Side-chain replacements in a nanobody directed at a PqqD family protein

The target was a PqqD family protein from Ignavibacteriota, or possibly one domain of it: MSTFFIPENLAVSDSGFLFLPNTGETFSLNEMGRVIFRMLQQKRSEEEIIAEICSEYQVDRSIVSRDVDDFVSQLKNYSLIKVA

The starting nanobody, numbered sequentially like the target and not by an antibody scheme, was: EVQLVESGGGLVQPGGSLRLSCAASGSTVSFYAMAWYRQAPGKGRELVAGINIDGETIYADSVKGRFTISRDNAKNTLYLQMNSLRPEDTAVYYCAFLVETNRFLARARYWGQGTLVTVSS

The predicted pose of the binder on its target:
Amino acid sequence: MSTFFIPENLAVSDSGFLFLPNTGETFSLNEMGRVIFRMLQQKRSEEEIIAEICSEYQVDRSIVSRDVDDFVSQLKNYSLIKVA
Amino acid sequence: EVQLVESGGGLVQPGGSLRLSCAASGSTVSFYAMAWYRQAPGKGRELVAGINIDGETIYADSVKGRFTISRDNAKNTLYLQMNSLRPEDTAVYYCAFLVETNRFLARARYWGQGTLVTVSS
């Protein structure tokens, strides 16, 4: 239910550039952004993504949760992901 | 505060070469992902080439092998070397800085006013 998918028209580069041809909007992901985006491409839930980051980097969960939630929200706002 | 000024456009014959420059002020080019776009008359703006903060590059399929994006940090300038130009490359070319919108994502926010490239015999 709360799964995301990547729009078919979104061009994604290995270097983390994202391009929407219909609007001309261009975005770039940093290294961690690419890691998180890859997990979204693999249909991982937001909760699973937060848990993975907390486990790997030993960062406080409240900080990770806030940052990931903001990221996912902005991805939705810019139509870089959609709710399935 | 951040300003981008494109230059180097002009009239060139098919098969010719041009180098576009994007001089930046109010910020340092090495701190941002940057890109070149173009817009032909009556068409939407399209990405031509991008370079991220790590120096990795991307090119539109239509320009691969002919165009090269680069940065000169000492001159605070972004370049687009355009070789083997075709009439289809005729457009106004814009450079852009991509600025972070959160900890993981940046979006194109600052643009120049553009420089016209016309490829015609």
């Amino acid at each position: 239910m709360s799964t995301f998918f990547i729009p078919e028209n979104l061009a994604v580069s290995d270097s983390g550039f994202l391009f929407l041809p219909n609007t001309g909007e261009t975005f770039s992901l940093n290294e961690m952004g690419r890691v998180i985006f890859r997990m979204l491409q693999q249909k991982r839930s937001e909760e699973e993504i937060i848990a993975e980051i907390c486990s790997e980097y030993q960062v406080d969960r409240s900080i990770v949760s806030r940052d990931v939630d903001d990221f996912v929200s902005q991805l939705k706002n810019y139509s870089l992901i959609k709710v399935a | 505060e951040v300003q981008l000024v494109e230059s180097g456009g002009g009239l060139v014959q098919p098969g010719g070469s041009l180098r576009l420059s994007c001089a930046a002020s109010g910020s340092t080019v090495s701190f941002y992902a940057m890109a070149w776009y173009r817009q032909a008359p009556g068409k939407g703006r399209e990405l031509v080439a991008g370079i991220n903060i790590d120096g990795e590059t991307i090119y539109a399929d239509s320009v691969k092998g002919r165009f090269t994006i680069s940065r000169d940090n000492a001159k605070n300038t972004l370049y687009l070397q355009m070789n083997s130009l075709r009439p289809e490359d005729t457009a106004v070319y814009y450079c852009a800085f991509l600025v972070e919108t959160n900890r993981f994502l940046a979006r194109a926010r600052y643009w120049g006013q553009g420089t016209l490239v016309t490829v015609s015999s």

All structures and effects on binding described here were predicted by computation, not measured.

The first variant, with tryptophan in place of the binder's Arg107 and glutamine in place of Ala108, both in CDR3, was predicted to destabilize the complex greatly. Arg107 had formed a salt bridge with target Glu25 and lain against Phe27 and Tyr78, while Ala108 had paired with the backbone of target Thr26. The variant could not be placed reliably, so its contacts were unknown. The starting design remained the running best.

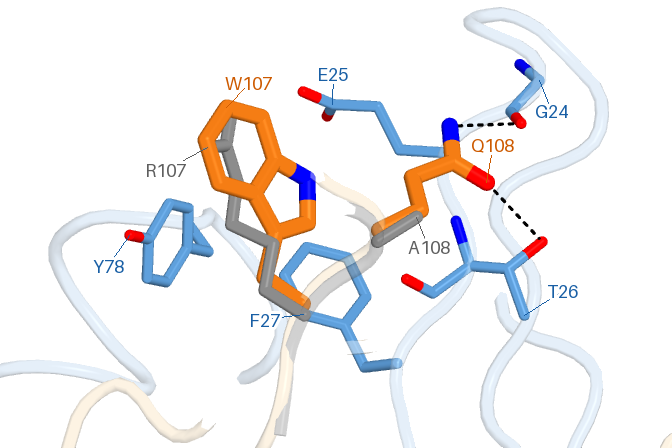
Tryptophan and glutamine at binder positions 107 and 108 (old side chains gray, new orange), with target Glu25, Thr26, Phe27 and Tyr78 (blue). Each close-up shows one of several predicted models, with close polar atoms joined by dashes; the text goes by what most predictions agree on, which may be fewer bonds.

Tyrosine in place of Phe104 and isoleucine in place of Leu105, also in CDR3, were predicted to stabilize the complex and were carried forward. Tyr104 retained a backbone hydrogen bond to target Asn30 and packing against Met32, Gly33, Ile36, Asp67 and Phe71. Ile105 kept target Phe27, Leu29 and Phe71 but lost Leu75, Tyr78 and Leu80. The benefit may have arisen in CDR2, whose new contacts included a salt bridge from Glu56 to target Arg34.

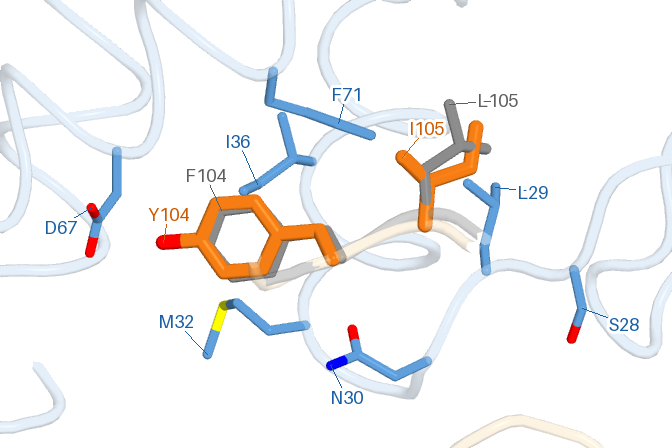
Tyrosine at 104 and isoleucine at 105, with target Leu29, Met32, Ile36 and Phe71.

Stabilization was predicted for histidine in place of Ile58 in CDR2 with proline in place of Arg103 in CDR3, and this variant became the running best. His58 touched target Ser13 instead of Ser15 and Phe17. Pro103 gave up a salt bridge to target Asp67 but still packed there and kept its backbone bond to Asn30. Proline may have stiffened the loop favorably, although its effect was not isolated.

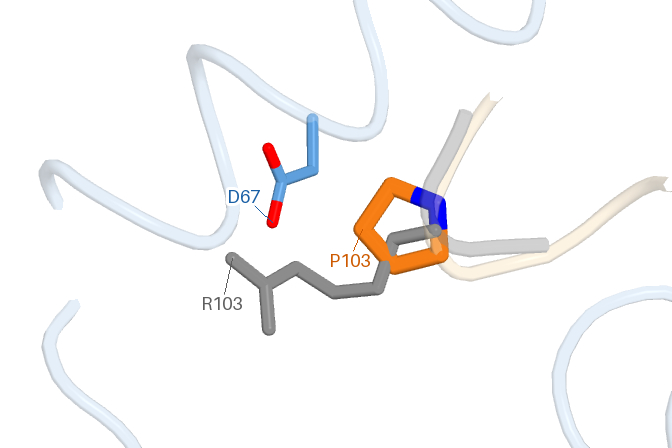
Proline in place of Arg103, with target Asp67.

Asparagine in place of Tyr32 in CDR1 and tyrosine in place of Gly50 in CDR2 were predicted to destabilize the complex severely. Tyr32 had packed against target Ser28 and hydrogen-bonded to Asn30, whereas asparagine made no lasting contact. Tyr50 gained contacts with target Phe17 and Ser28, but a ring where there had been no side chain may have crowded the interface.

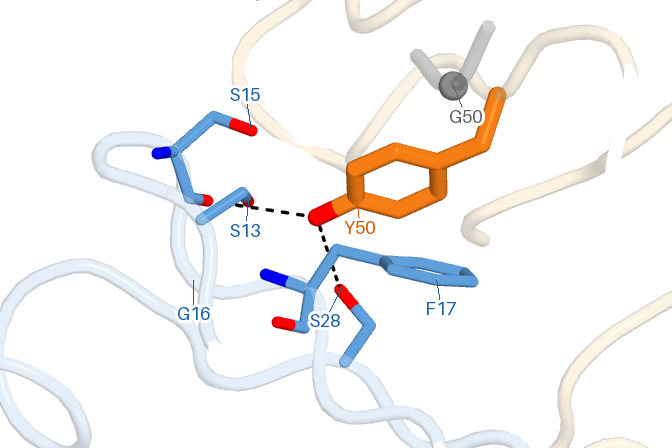
Tyrosine in place of Gly50, with target Ser15, Phe17 and Ser28.

With alanine in place of Pro103 and phenylalanine in place of Tyr104, the complex was predicted to be destabilized. Both positions kept their backbone bonds to target Asn30, but 103 lost its packing against target Asp67 and 104 no longer reached Val68. Looser packing on this helix was a plausible cause.

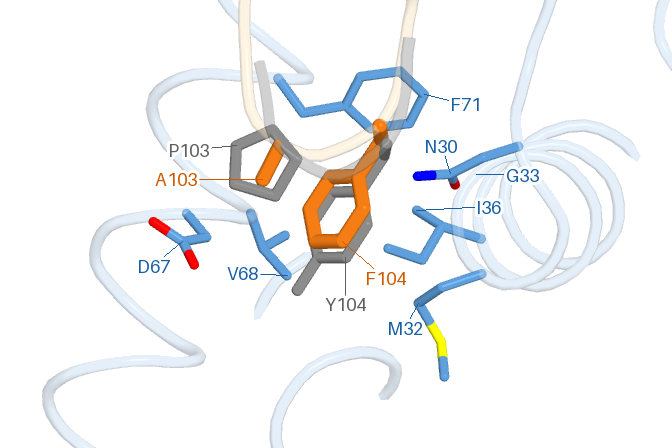
Alanine at 103 and phenylalanine at 104, with target Asn30, Asp67, Val68 and Phe71.

Phenylalanine in place of Leu98 and proline in place of Ala108, both in CDR3, left predicted stability about the same and were not retained. Position 98 exchanged target Thr26 for Phe17. Proline, which has no amide hydrogen, lost the backbone bond to target Thr26. Gains and losses may have cancelled.

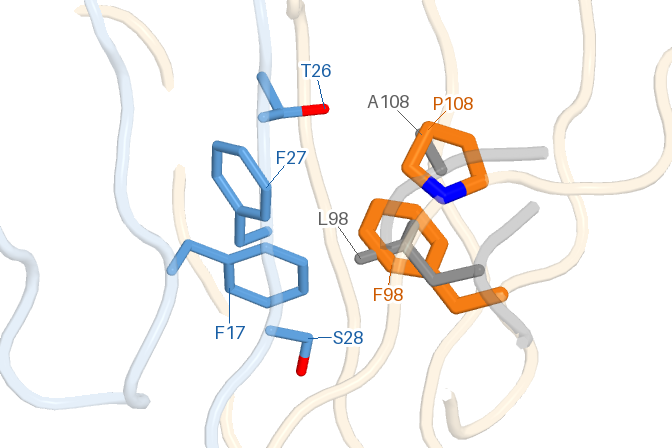
Phenylalanine at 98 and proline at 108, with target Phe17, Thr26, Phe27 and Ser28.

Leucine in place of Ala33 in CDR1, combined with valine in place of Arg107, was predicted to destabilize the complex. Position 33 lost contact with target Phe17. Valine preserved the packing against target Phe27 and Tyr78 but could not pair with Glu25, and binder Glu56 parted from target Arg34. The lost salt bridges probably contributed.

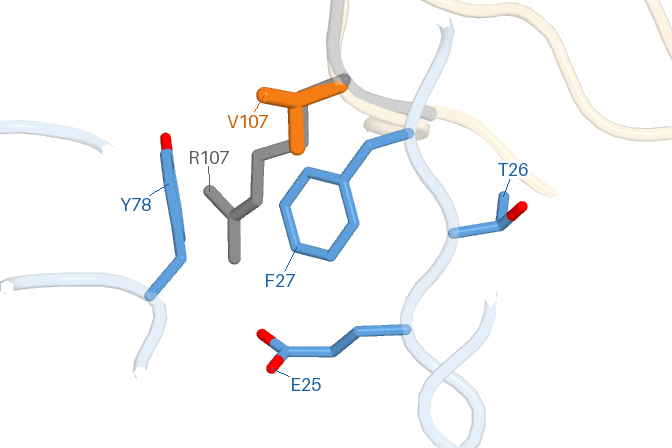
Valine in place of Arg107, with target Glu25, Phe27 and Tyr78.

Little change in stability was predicted for isoleucine in place of Tyr32 with phenylalanine in place of Ile105, so the running best stood. Position 32 lost its hold on target Ser28 and Asn30, while the larger Phe105 extended to target Gln74, Leu75 and Tyr78. That packing, along with new contacts from binder Ile53, may have compensated.

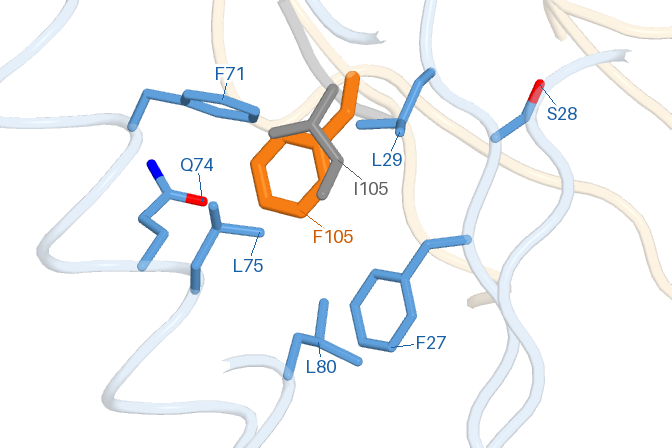
Phenylalanine in place of Ile105, with target Phe27, Leu29, Phe71, Gln74 and Leu75.

In CDR2, tryptophan in place of Ile51 and glutamine in place of Glu56 were predicted to be roughly neutral and were set aside. Position 51 only grazed target Phe17 with either side chain. Glutamine gave up the salt bridge to target Arg34, which was either dispensable or offset by new contacts between binder Ile53 and target Ser28.

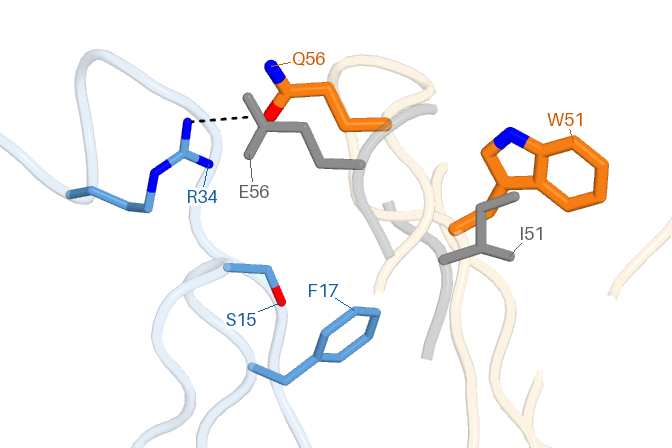
Tryptophan at 51 and glutamine at 56, with target Ser15, Phe17 and Arg34.

Threonine in place of Asp54 in CDR2 and phenylalanine in place of Tyr104 made no appreciable difference to predicted stability, and neither was kept. Asp54 had only brushed target Arg34, and threonine found no steady partner. Phe104 here preserved all the tyrosine's contacts, including target Val68, suggesting that the hydroxyl was not essential.

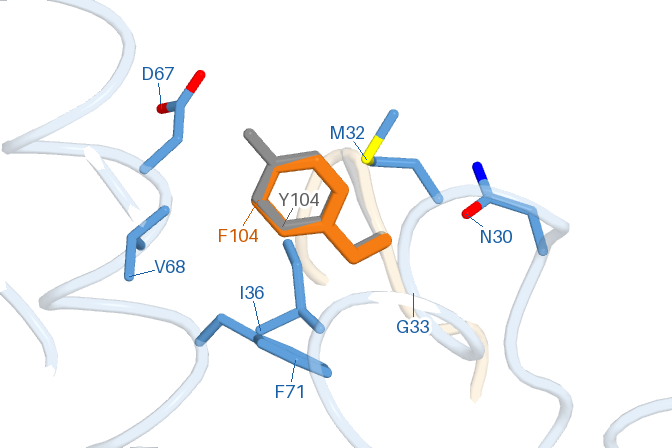
Phenylalanine in place of Tyr104, with target Met32, Ile36, Val68 and Phe71.

A large destabilization was predicted for tryptophan in place of Thr101 in CDR3 with glycine in place of Ala108. The former residues had hydrogen-bonded to target Gln74 and Thr26, respectively. No dependable binding arrangement emerged, so excess bulk at 101 and added flexibility at 108 remained conjectures.

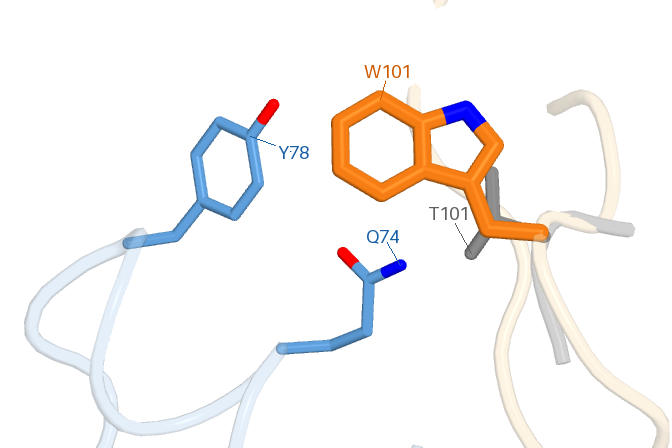
Tryptophan in place of Thr101, with target Gln74 and Tyr78.

Tryptophan in place of Met34 in CDR1 and tyrosine in place of Thr57 in CDR2 were predicted to stabilize the complex, giving a new running best. Neither position made substantial target contact before or after, so direct contacts did not explain the result. The loops may have shifted, since binder Ile53 gained packing and a backbone hydrogen bond with target Ser28.

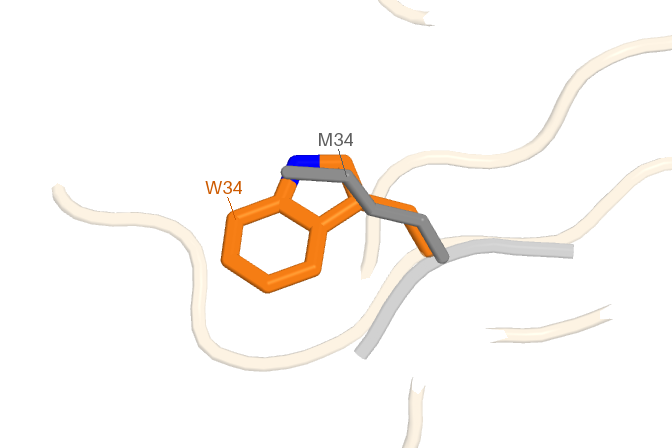
Tryptophan in place of Met34, with no target residue near enough to be drawn.

Glutamate in place of Asp54 and leucine in place of Arg107 were predicted to destabilize the complex strongly. In the running best, Asp54 now bonded to the backbone of target Glu31 and paired with Arg34. The longer glutamate kept these interactions but brought its charge close to that of Glu31. Leu107 packed against target Phe27 and Tyr78 without the bridge to Glu25, and binder Glu56 lost its bridge too. Repulsion and lost ion pairs probably acted together.

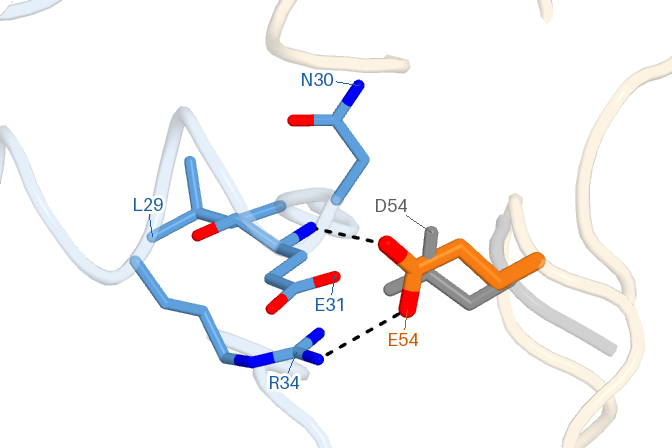
Glutamate in place of Asp54, with target Asn30, Glu31 and Arg34.

Destabilization was predicted for leucine in place of Ile53 in CDR2 with arginine in place of Tyr104. Leu53 no longer packed against target Ser28. Arg104 gained a salt bridge to target Asp67 but lost Ile36 and Val68, and binder Thr101 and Asn102 lost hydrogen bonds to the target. A charge appeared to be a poor exchange for a ring in this largely nonpolar pocket.

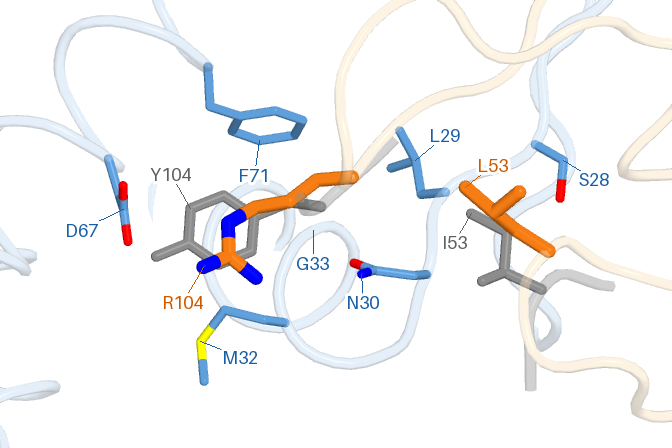
Leucine at 53 and arginine at 104, with target Ser28, Asn30, Asp67 and Phe71.

Phenylalanine in place of Leu98 and leucine in place of Thr101 were predicted to stabilize the complex and entered the running best. Phe98 added target Phe17 and Thr26 to existing contacts with Phe27 and Ser28. Leu101 traded hydrogen bonds to target Gln74 for packing against Phe27 and Tyr78. Better burial of the target's aromatic rings was a likely reason, though neither replacement could be credited alone.

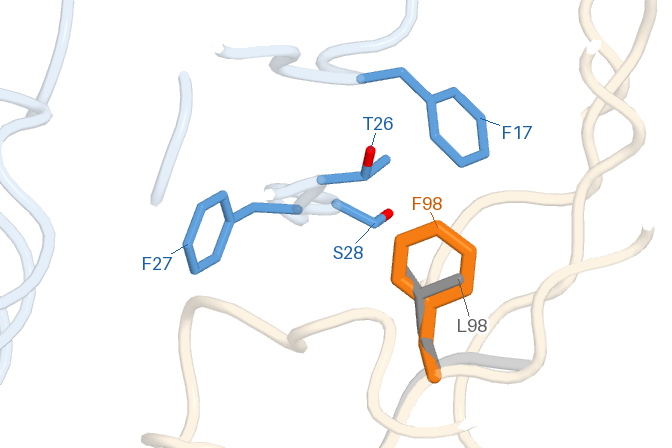
Phenylalanine in place of Leu98, with target Phe17, Thr26, Phe27 and Ser28.

The variant with leucine in place of Ala35 in CDR1 and phenylalanine in place of Tyr104 was predicted to destabilize the complex. Leu35 rested against target Phe17, which alanine had scarcely reached, but binder Arg45 lost target Phe19 and binder His58 lost Ser13 and Ser15. The added bulk may have displaced these residues, and position 104 also lost target Val68.

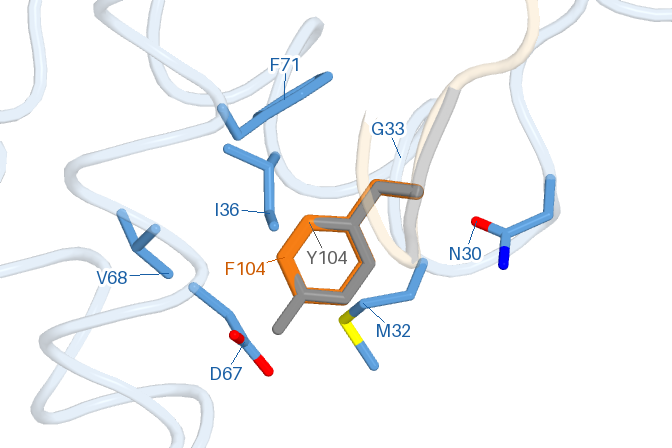
Phenylalanine in place of Tyr104, with target Ile36, Asp67, Val68 and Phe71.

Histidine in place of Asn52 in CDR2 and glutamate in place of Ala108 were predicted to destabilize the complex greatly. Both kept the earlier contacts and added hydrogen bonds, to target Ser28 and Thr26 respectively. However, binder Tyr37 and Arg45 lost target Phe19, and binder Ile53 lost its backbone bond to Ser28, suggesting that the larger side chains disturbed the surrounding fit.

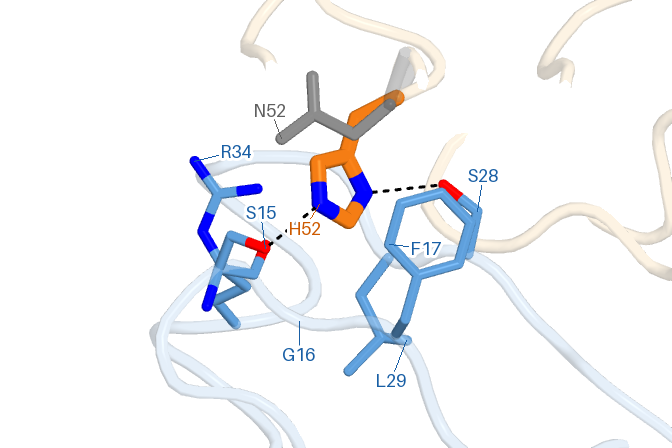
Histidine in place of Asn52, with target Ser15, Gly16, Phe17 and Ser28.

The best design overall carried Trp34, Tyr57, His58, Phe98, Leu101, Pro103, Tyr104 and Ile105. Its interface was modelled with confidence, and its complex was predicted to be far more stable than that of the starting design. Its sequence was: EVQLVESGGGLVQPGGSLRLSCAASGSTVSFYAWAWYRQAPGKGRELVAGINIDGEYHYADSVKGRFTISRDNAKNTLYLQMNSLRPEDTAVYYCAFFVELNPYIARARYWGQGTLVTVSS

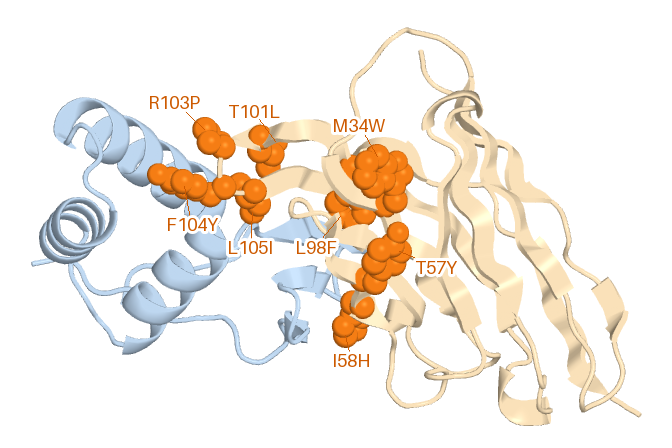
The final complex, with the target pale blue, the binder pale orange and side chains that differ from the start as orange spheres.

Taken together, the predictions favored a binder whose CDR3 backbone, at 104, 106 and 108, paired with target Asn30, Ser28 and Thr26. They favored an aromatic ring at 104, most reliably tyrosine preceded by proline, among target Met32, Ile36, Val68 and Phe71, and hydrophobic side chains at 98, 101 and 105 around target Phe27. Arginine suited 107, opposite target Glu25. In CDR2, the preferred design placed Asn52 against target Ser15 and Phe17, Ile53 along Ser28 to Asn30, and a short acidic side chain at 54 near target Arg34. The predictions disfavored variants that removed Arg107, put arginine at 104, lengthened the acid at 54, enlarged positions 33, 35, 50 or 52 near target Phe17, or put glutamine, glutamate or glycine at 108. Because replacements were always made in pairs, each of these single-position preferences remained an inference.